The target is ribosome maturation factor RimM from an Alphaproteobacteria bacterium, a protein that helps assemble the small ribosomal subunit.

Target sequence: MASPKSPSAGPQTKRVCLGKVASAHGVKGLVKLVPYGEDITLIESLSPVYTGEKSSKTLSVKIQNTAGKHVLASIDGCTNRDQVEKLRGTELWVERNALPAIENDDEFYVEDLIGLEVRDDQKKTVGRIVKVDNFGGGDLLDVKPDHGQSAYIPFRDPYVGDVNTQEGWLALTRDGLDLLLTP

Starting design, a helical minibinder of 93 residues: SSGLTPEEREFREYSKRVSRLLNEIQQVYKQKIENGEITKKQFYELFKKYVSFKKRQREVEPKNIKKLLEDIMNYYREKGYEDILEEAKAAAQ

The two are predicted to dock like this:
């Protein structure tokens, strides 16, 4: 069933803080992170990340371990404790437009989406999902219409309505249909 | 004609041109991101603008359809995406 939304920064900011460097871990340059959201992998997947809301400086962060009470990470160019102690308290920011779309409570496996019949708002078949791509901004349905070339439709509000993988279909809203259908 | 005024015929003709151009622009940058020829940042900039233009087309008044077509072409020229625009124009012919 669906997961709750991540608690993120307000919708008006250009950047979103995903967490911060808490402290060094060991002597080989690992750090402990404090994540501010539930999807800790975003920090790694969106690296390099900014070191402040308006900073031009970046860090490339790779998640090493999520077991236990701490998130452990490495930072490119840091191989000892002294280097990472200078980063204590550094916040990790990304551009808001680089975040995956905030979706509804439902989650679906990609394999269950491929091949679904795509329907309009009157439940008429208009095409099929041929693949799902993600370039860092959330899942994009690649929909091949009955007539015309395939197009990307974001798999999120307000583009997608009901999804029924058991019956094998997905409905597009008018906003979704506008991206797929031409006059 | 089929019951259309000259203004209605012109609007339909330009609306088809806008739709065709936007569809081909979207196809060009879709191929480019799939082939690694543009960055992820460029792709999302292009995609957000494409969505914006499709929304404008849905809401456009007939008197403004020619301006919409011009605004689309000018955007890609001015933002450094003239290569995408020219590929799309060639494909739309």
């Amino acid at each position: 069933m669906a997961s709750p939304k991540s608690p993120s920064a307000g919708p008006q900011t250009k950047r979103v803080c995903l967490g911060k460097v808490a402290s060094a871990h060991g002597v080989k340059g690992l750090v402990k992170l404090v994540p501010y959201g539930e999807d800790i992998t975003l920090i790694e997947s969106l690296s390099p990340v900014y070191t402040g809301e308006k900073s031009s400086k970046t860090l490339s962060v790779k998640i090493q371990n999520t077991a236990g009470k701490h998130v452990l990470a490495s930072i490119d160019g840091c191989t000892n404790r002294d280097q990472v102690e200078k980063l204590r308290g550094t916040e990790l920011w990304v551009e808001r437009n680089a975040l995956p779309a905030i979706e509804n409570d439902d989650e679906f496996y990609v394999e269950d989406l491929i091949g679904l019949e795509v329907r309009d708002d009157q439940k008429k078949t208009v095409g099929r999902i041929v693949k799902v791509d993600n370039f860092g901004g959330g899942d994009l349905l690649d929909v091949k219409p009955d007539h015309g070339q395939s197009a990307y439709i974001p798999f999120r509000d307000p583009y997608v309505g009901d999804v029924n993988t058991q019956e094998g279909w997905l409905a597009l809203t008018r906003d979704g249909l506008d991206l797929l259908l031409t006059p | 004609s089929s019951g259309l005024t000259p203004e209605e015929r012109e609007f339909r003709e330009y609306s088809k041109r806008v739709s065709r151009l936007l569809n081909e622009i979207q196809q060009v940058y879709k191929q480019k991101i799939e082939n690694g020829e543009i960055t992820k940042k460029q792709f999302y900039e292009l995609f957000k603008k494409y969505v914006s233009f499709k929304k404008r087309q849905r809401e456009v008044e007939p008197k403004n359809i020619k301006k919409l077509l011009e605004d689309i072409m000018n955007y890609y020229r001015e933002k450094g995406y003239e290569d995408i625009l020219e590929e799309a124009k060639a494909a739309a012919q």

The site on the target has three parts: a glycine-rich loop from Phe135 to Gly138, a central surface around Leu140, Asp142, Tyr152 and Pro154, and a helix bearing Asp175, Asp178 and Leu179 that leads into a tail ending at Pro183. Any residue numbered above 93 belongs to the target.

The binder starts with Lys30, on its first helix, forming a salt bridge with Asp142. On its second helix, Phe43, Tyr44 and Phe47 cover the loop and central surface, while Lys54 and Arg58 reach Asp178. Every structure and outcome here is computed, and none has been measured. Each round applies swaps to the best design so far, called the working design.

## Round 1: F43K/Y44L/R58F

With F43K/Y44L/R58F installed, the binder is predicted to be far inferior. Phe43 had nestled against Phe135, Leu140 and Tyr152, Tyr44 had hydrogen-bonded to the Gly137 backbone, and Arg58 had paired with Asp175 and Asp178. The variant cannot be placed reliably on the target. A charge in a hydrophobic patch and the loss of polar contacts are both plausible causes.

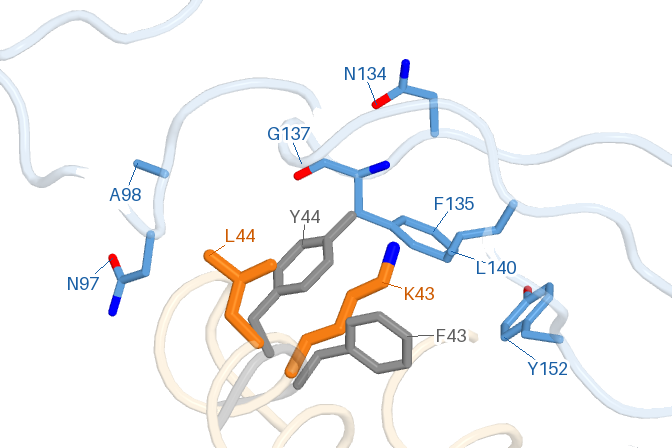
Y44L and F43K on the earlier pose near target Phe135, Gly137 and Tyr152, with old side chains gray, new ones orange and target residues blue. Each close-up shows one of several predicted models, with close polar atoms joined by dashes; the text follows the consensus of the predictions, so the two can differ.

## Round 2: I33L/K40Q/Q57F

This binder carries I33L/K40Q/Q57F and outperforms the working design in predicted binding. Where Lys40 only rested against Phe135, Gln40 hydrogen-bonds to the backbone from Phe135 through Gly138. An amide both donates and accepts hydrogen bonds, which should suit a loop whose glycines leave the backbone exposed. The pose shifts, Leu33 adds contact with Tyr152, and Phe57 reaches Pro183. The credit cannot be divided, and all three swaps are carried forward.

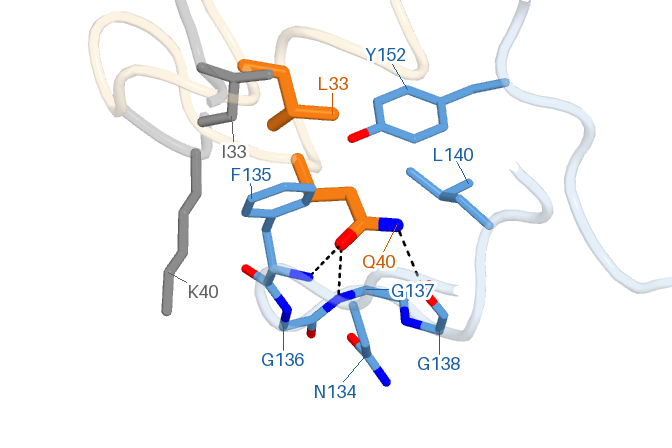
K40Q and I33L beside the target's Phe135–Gly138 loop and Tyr152.

## Round 3: S19E/F57M/R58H

By prediction, S19E/F57M/R58H appears to compromise binding severely. Ser19 and Phe57 had both held Pro183, and Arg58 had formed a salt bridge with Asp178. In the shifted pose, Glu19 and His58 only graze the target, and Met57 makes no lasting contact. The grip on this end of the site seems to loosen.

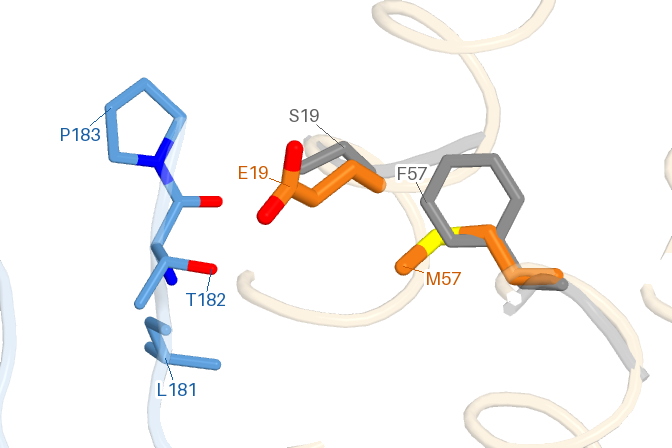
S19E and F57M near target Thr182 and Pro183, with the old binder laid onto the new pose.

## Round 4: K54Q

Set against the working design, the K54Q variant is expected to bind far more weakly. Lys54 had hydrogen-bonded to the backbones of Asp178 and Leu181 and lain against Pro183. With glutamine, no dependable pose emerges. This single swap suggests that lysine's reach and positive charge matter where the target helix ends and exposes its carbonyl oxygens.

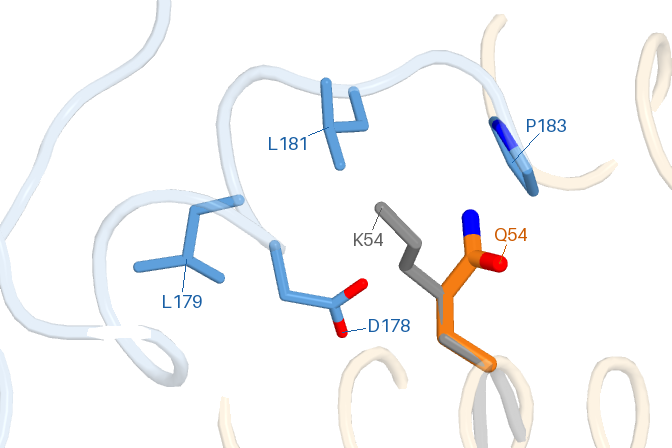
K54Q on the earlier pose, with target Asp178, Leu181 and Pro183.

## Round 5: Q27R/Q40F/F47H

The binder with Q27R/Q40F/F47H is computed to fall far short of the working design. Gln27 had bonded to the Ser150 backbone and Gln40 to the glycine-rich loop, while Phe47 had touched Pro154, Tyr159 and Leu179. The variant's placement is uncertain, but phenylalanine cannot replace an amide's hydrogen bonds, and histidine may be too polar for position 47.

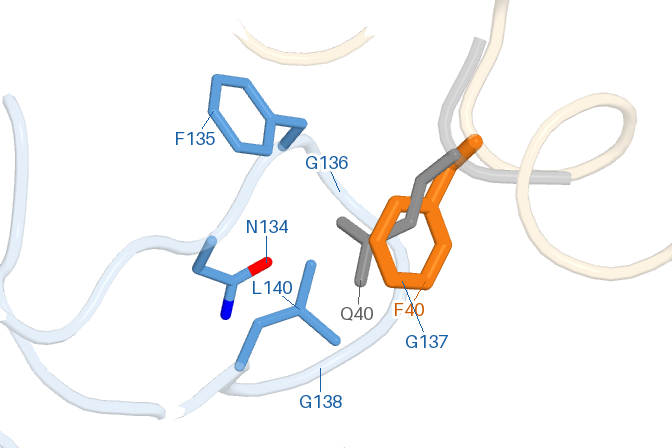
Q40F on the earlier pose, beside target Phe135–Gly138 and Leu140.

## Round 6: S19L

The swap modelled here is S19L, and it appears to impair binding. Serine's hydrogen bond to the Pro183 backbone disappears, and leucine finds no steady partner. Binder residues Leu22 and Lys54 also lose contact with Pro183, so the bulkier side chain may displace the target's tail.

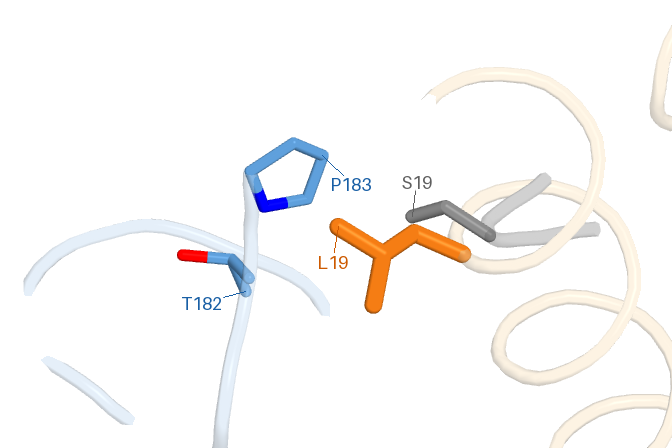
S19L with target Thr182 and Pro183.

## Round 7: K30I/L33M/R58L

With K30I/L33M/R58L in place, predicted binding is much poorer. Lys30 had paired with Asp142 and hydrogen-bonded to Ser150, Leu33 had leaned on Phe135 and Tyr152, and Arg58 had paired with Asp178. No convincing complex results. Replacing both charged residues with hydrocarbon side chains is a likely cause, though Met33 cannot be cleared.

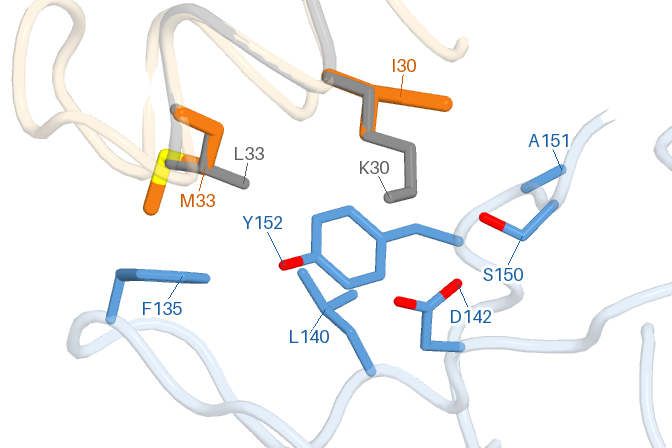
K30I and L33M on the earlier pose, near target Phe135, Asp142 and Tyr152.

## Round 8: F47L

Here the binder carries F47L, which is predicted to outperform the working design by a wide margin. Leucine keeps the contacts with Pro154 and Leu179 and gives up Tyr159. Elsewhere, binder Asn23 engages Leu181 and Thr182, and Gln27 bonds to Gln149, although Ser19 and Leu22 release Pro183. A smaller side chain that is still hydrophobic may let the helices settle more comfortably. Leu47 joins the working design.

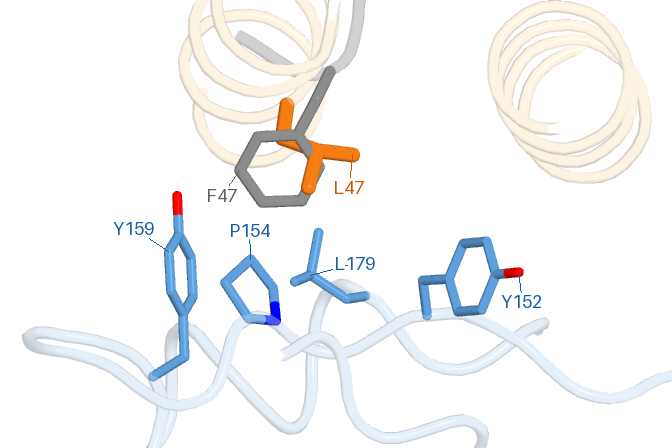
F47L among target Tyr152, Pro154, Tyr159 and Leu179.

## Round 9: Q26E/E34R/K54I

In the calculation, Q26E/E34R/K54I appears to weaken binding greatly. Gln26 had bonded to the Leu179 backbone, Glu34 to Tyr152, and Lys54 to the backbones of Asp178 and Leu180. The variant has no trustworthy pose. Losing Lys54 could be enough, as round 4 suggests, and Glu26 would also put negative charge near an acidic helix.

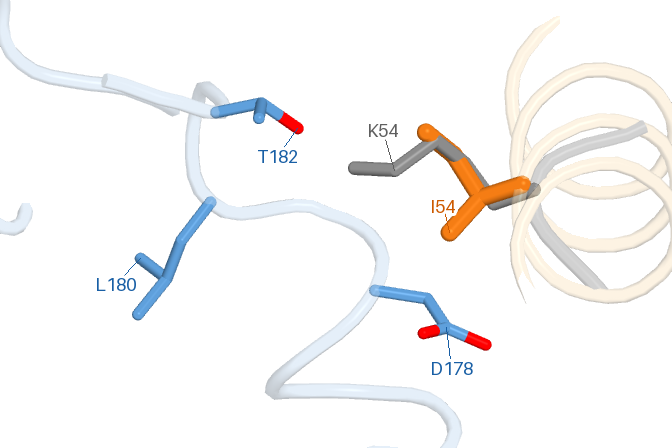
K54I on the earlier pose, with target Asp178, Leu180 and Thr182.

## Round 10: S19A/F43L/K48E

Compared with the working design, the S19A/F43L/K48E variant is predicted to bind more tightly. Ser19 had only brushed Thr182, whereas Ala19 sits against Pro183. Lys54 and Phe57 regain that proline as Asn23 lets go of the tail. Leu43 keeps Leu140 but loses Tyr152, and position 48 scarcely reaches Tyr159 with either charge. A better-seated tail may explain the gain, though no swap is isolated. All three are kept.

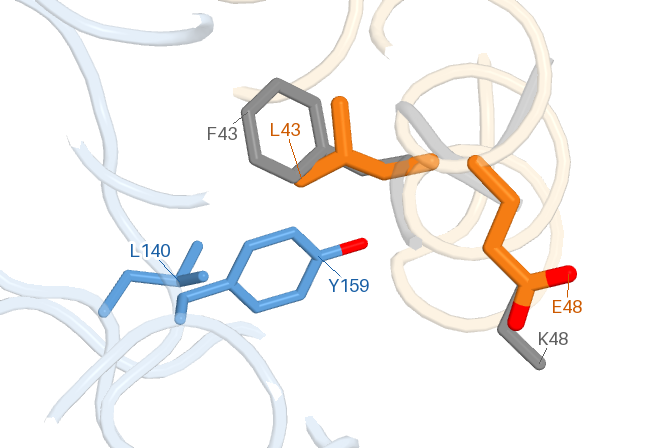
F43L and K48E near target Leu140 and Tyr159, with the old binder laid onto the new pose.

## Round 11: L33V/E34R/M73E

The binder with L33V/E34R/M73E roughly matches the working design in computed binding. Val33 preserves leucine's contacts with Phe135 and Tyr152. Arg34 loses the hydrogen bond to Tyr152 but lies against both rings, and position 73 is off the interface. This tolerance makes E34R a less likely culprit in round 9. The swaps are not adopted.

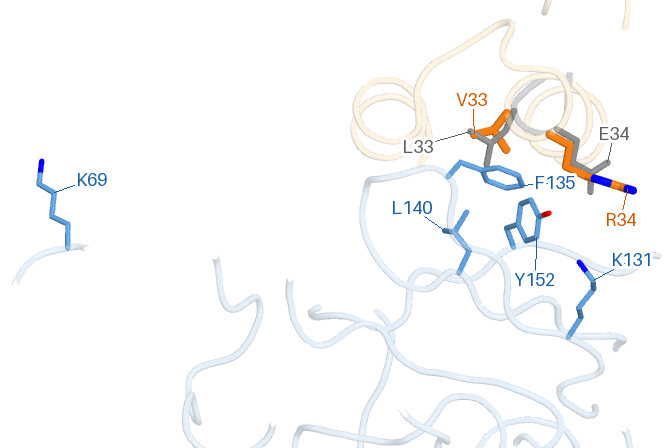
E34R and L33V with target Lys131, Phe135 and Tyr152.

## Round 12: Q27T/E34W/Q40T

Modelled next is Q27T/E34W/Q40T, which appears to reduce binding. Thr27 bonds to Gln149 in place of the Ser150 backbone, and Trp34 trades Tyr152 for Phe135. Thr40 touches Gly137 but makes none of glutamine's hydrogen bonds, perhaps because it is too short to span the loop.

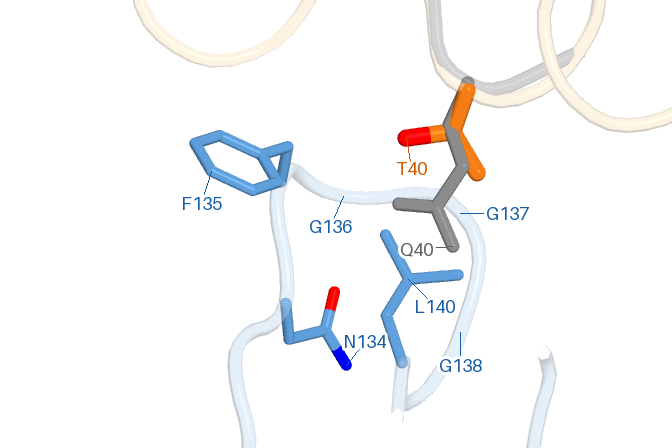
Q40T beside target Phe135–Gly138.

## Round 13: I25L/I65V/D71E

With I25L/I65V/D71E installed, the binder is expected to be about equivalent. None of these positions makes sustained contact with the target before or after, and each swap preserves the side chain's character, which probably explains the tie. The working design stays as it is.

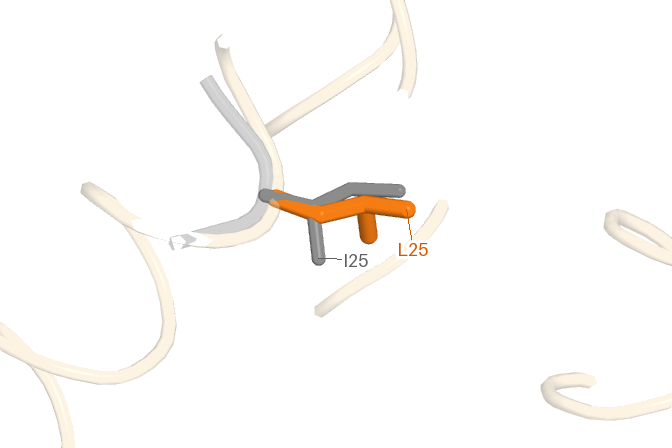
I25L, with no target residue close enough to be drawn.

## Round 14: Q40A/Y44A/R58M

This version carries Q40A/Y44A/R58M and falls far behind the working design in predicted binding. Gln40 and Tyr44 had both bonded to the loop backbone, with Tyr44 also covering Pro154 and Arg156. The alanines hardly reach the target, and Met58 forfeits the salt bridge to Asp178. A new one between binder Lys55 and Asp175 evidently does not compensate.

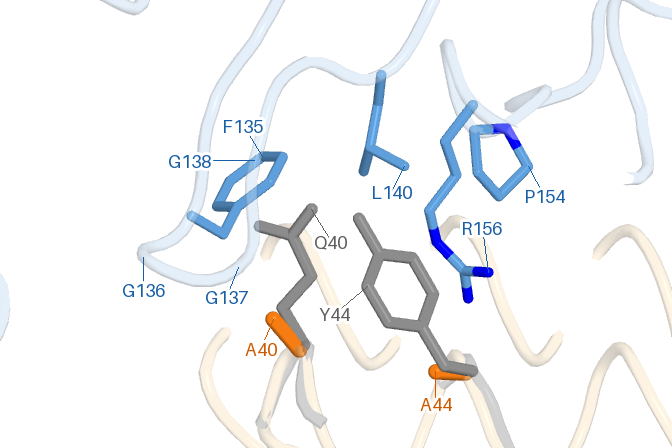
Q40A and Y44A with target Phe135–Gly138, Pro154 and Arg156.

## Round 15: E24Q/Y44P/V51F

As computed, E24Q/Y44P/V51F appears to damage binding heavily. Pro44 still touches the loop but loses tyrosine's hydrogen bond to Gly137 and its reach to Pro154 and Arg156. Val51 had rested on the target helix, while Phe51 extends to Leu140 and Pro154. Position 24 stays out of contact. The pose shifts, possibly because proline distorts the binder's helix or phenylalanine crowds the interface.

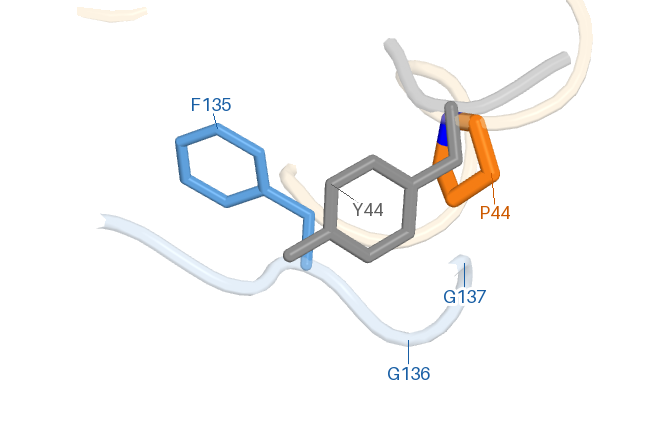
Y44P near target Phe135, Gly136 and Gly137, with the old binder laid onto the new pose.

## Round 16: Q40Y

Relative to the working design, the Q40Y variant has weaker predicted binding. Tyrosine retains hydrogen bonds to the backbones of Phe135 and Gly138 but loses those to Gly136 and Gly137, and binder Tyr44 no longer rests on Gly137. This lone swap supports the idea that the loop favors glutamine's hydrogen bonding over extra bulk.

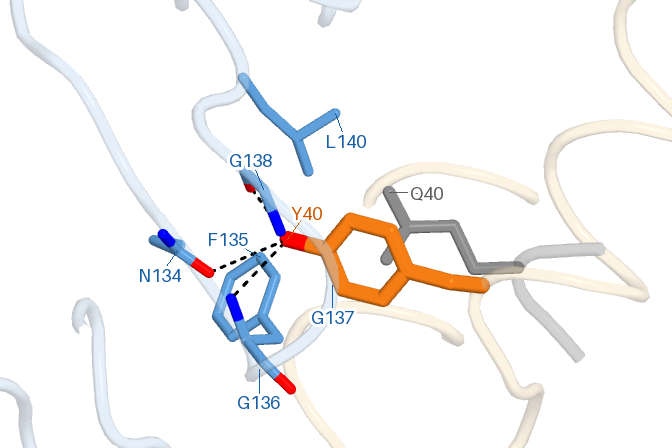
Q40Y beside target Phe135–Gly138 and Leu140.

## Round 17: L33V/Q40L/L47H

The binder with L33V/Q40L/L47H is predicted to underperform the working design badly. Leu40 touches Phe135 but cannot make glutamine's hydrogen bonds. As the pose shifts, His47 leaves Pro154 and Leu179 for Leu140 and Tyr152, and Val33 only skims Tyr152. Since valine was tolerated in round 11, the other two swaps are the likelier causes.

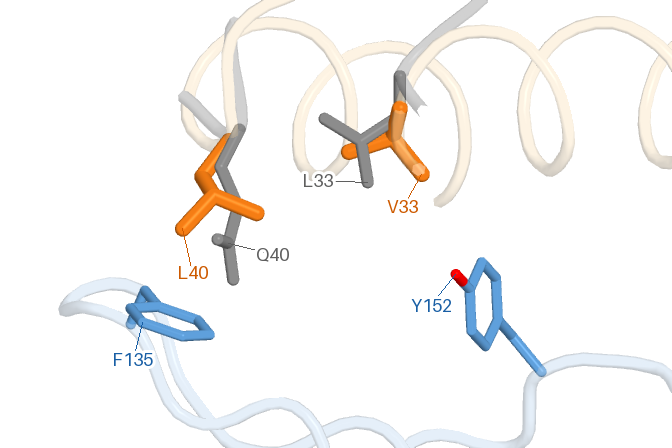
Q40L and L33V near target Phe135 and Tyr152, with the old binder laid onto the new pose.

## Round 18: E24K/L33Y/F57D

The change modelled in this case is E24K/L33Y/F57D, and it appears to impair binding sharply. Asp57 loses phenylalanine's contact with Pro183, Tyr33 exchanges Phe135 for Leu140, and position 24 again has no steady partner. The binder shifts, with Ala19 leaving Pro183 and Gln27 leaving Gln149 and Ser150. Either the charge at 57 or the bulk at 33 could be responsible.

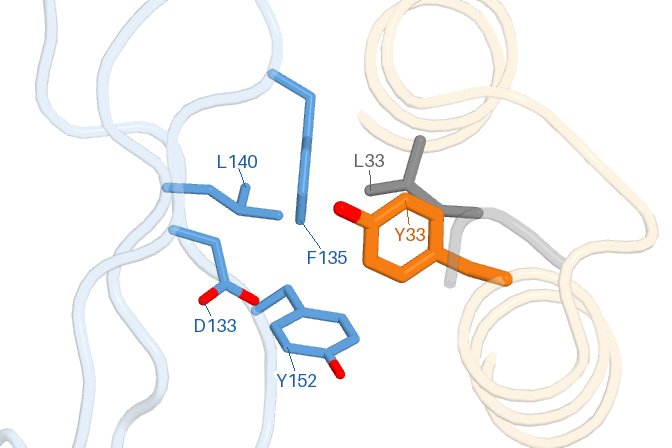
L33Y with target Asp133, Phe135, Leu140 and Tyr152.

## What the target wants

The best design overall comes from round 10. It carries S19A/L33's precursor swap I33L, together with K40Q/F43L/F47L/K48E/Q57F, and is predicted to bind far better than the start, with a confidently modelled interface.

Final sequence, with S19A/I33L/K40Q/F43L/F47L/K48E/Q57F as its full set of swaps: SSGLTPEEREFREYSKRVARLLNEIQQVYKQKLENGEITQKQLYELLEKYVSFKKRFREVEPKNIKKLLEDIMNYYREKGYEDILEEAKAAAQ

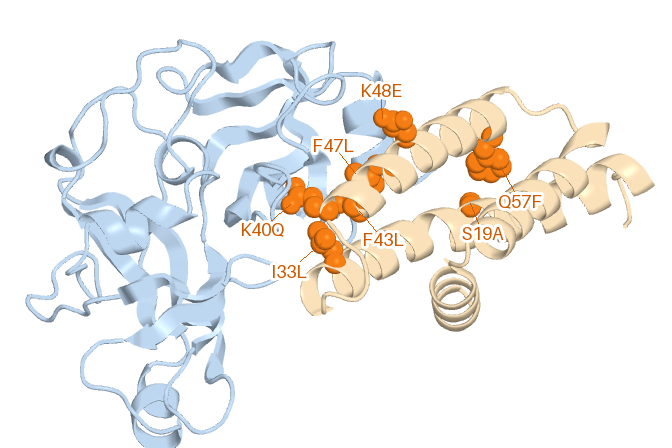
The final complex, with the target pale blue, the binder pale orange and side chains that differ from the start as orange spheres.

The predictions favor a binder that holds exposed target backbone at both ends of the site. Gln40 supplies an amide to the glycine-rich loop, and Lys54 extends a positive charge to the backbone around Asp178 and Leu181. Between them, Leu47 covers Pro154 and Leu179, where it is preferred to phenylalanine. Single swaps support all three choices, as well as a small residue at binder position 19 beside Pro183.

Evidence from combined swaps is less certain. It favors a medium-sized aliphatic residue at binder position 33, a hydrophobic one at 43, Tyr44 against the loop, a compact Val51, and Phe57 on Pro183, with Lys30 and Arg58 pairing with Asp142 and Asp178. Position 34 seems more forgiving, as do conservative changes away from the interface.

The predictions disfavor replacing Gln40 or Lys54, enlarging position 19, removing the salt bridges of Lys30 and Arg58, and placing polar or charged side chains at 43, 47 or 57. Proline within the second helix is also best avoided.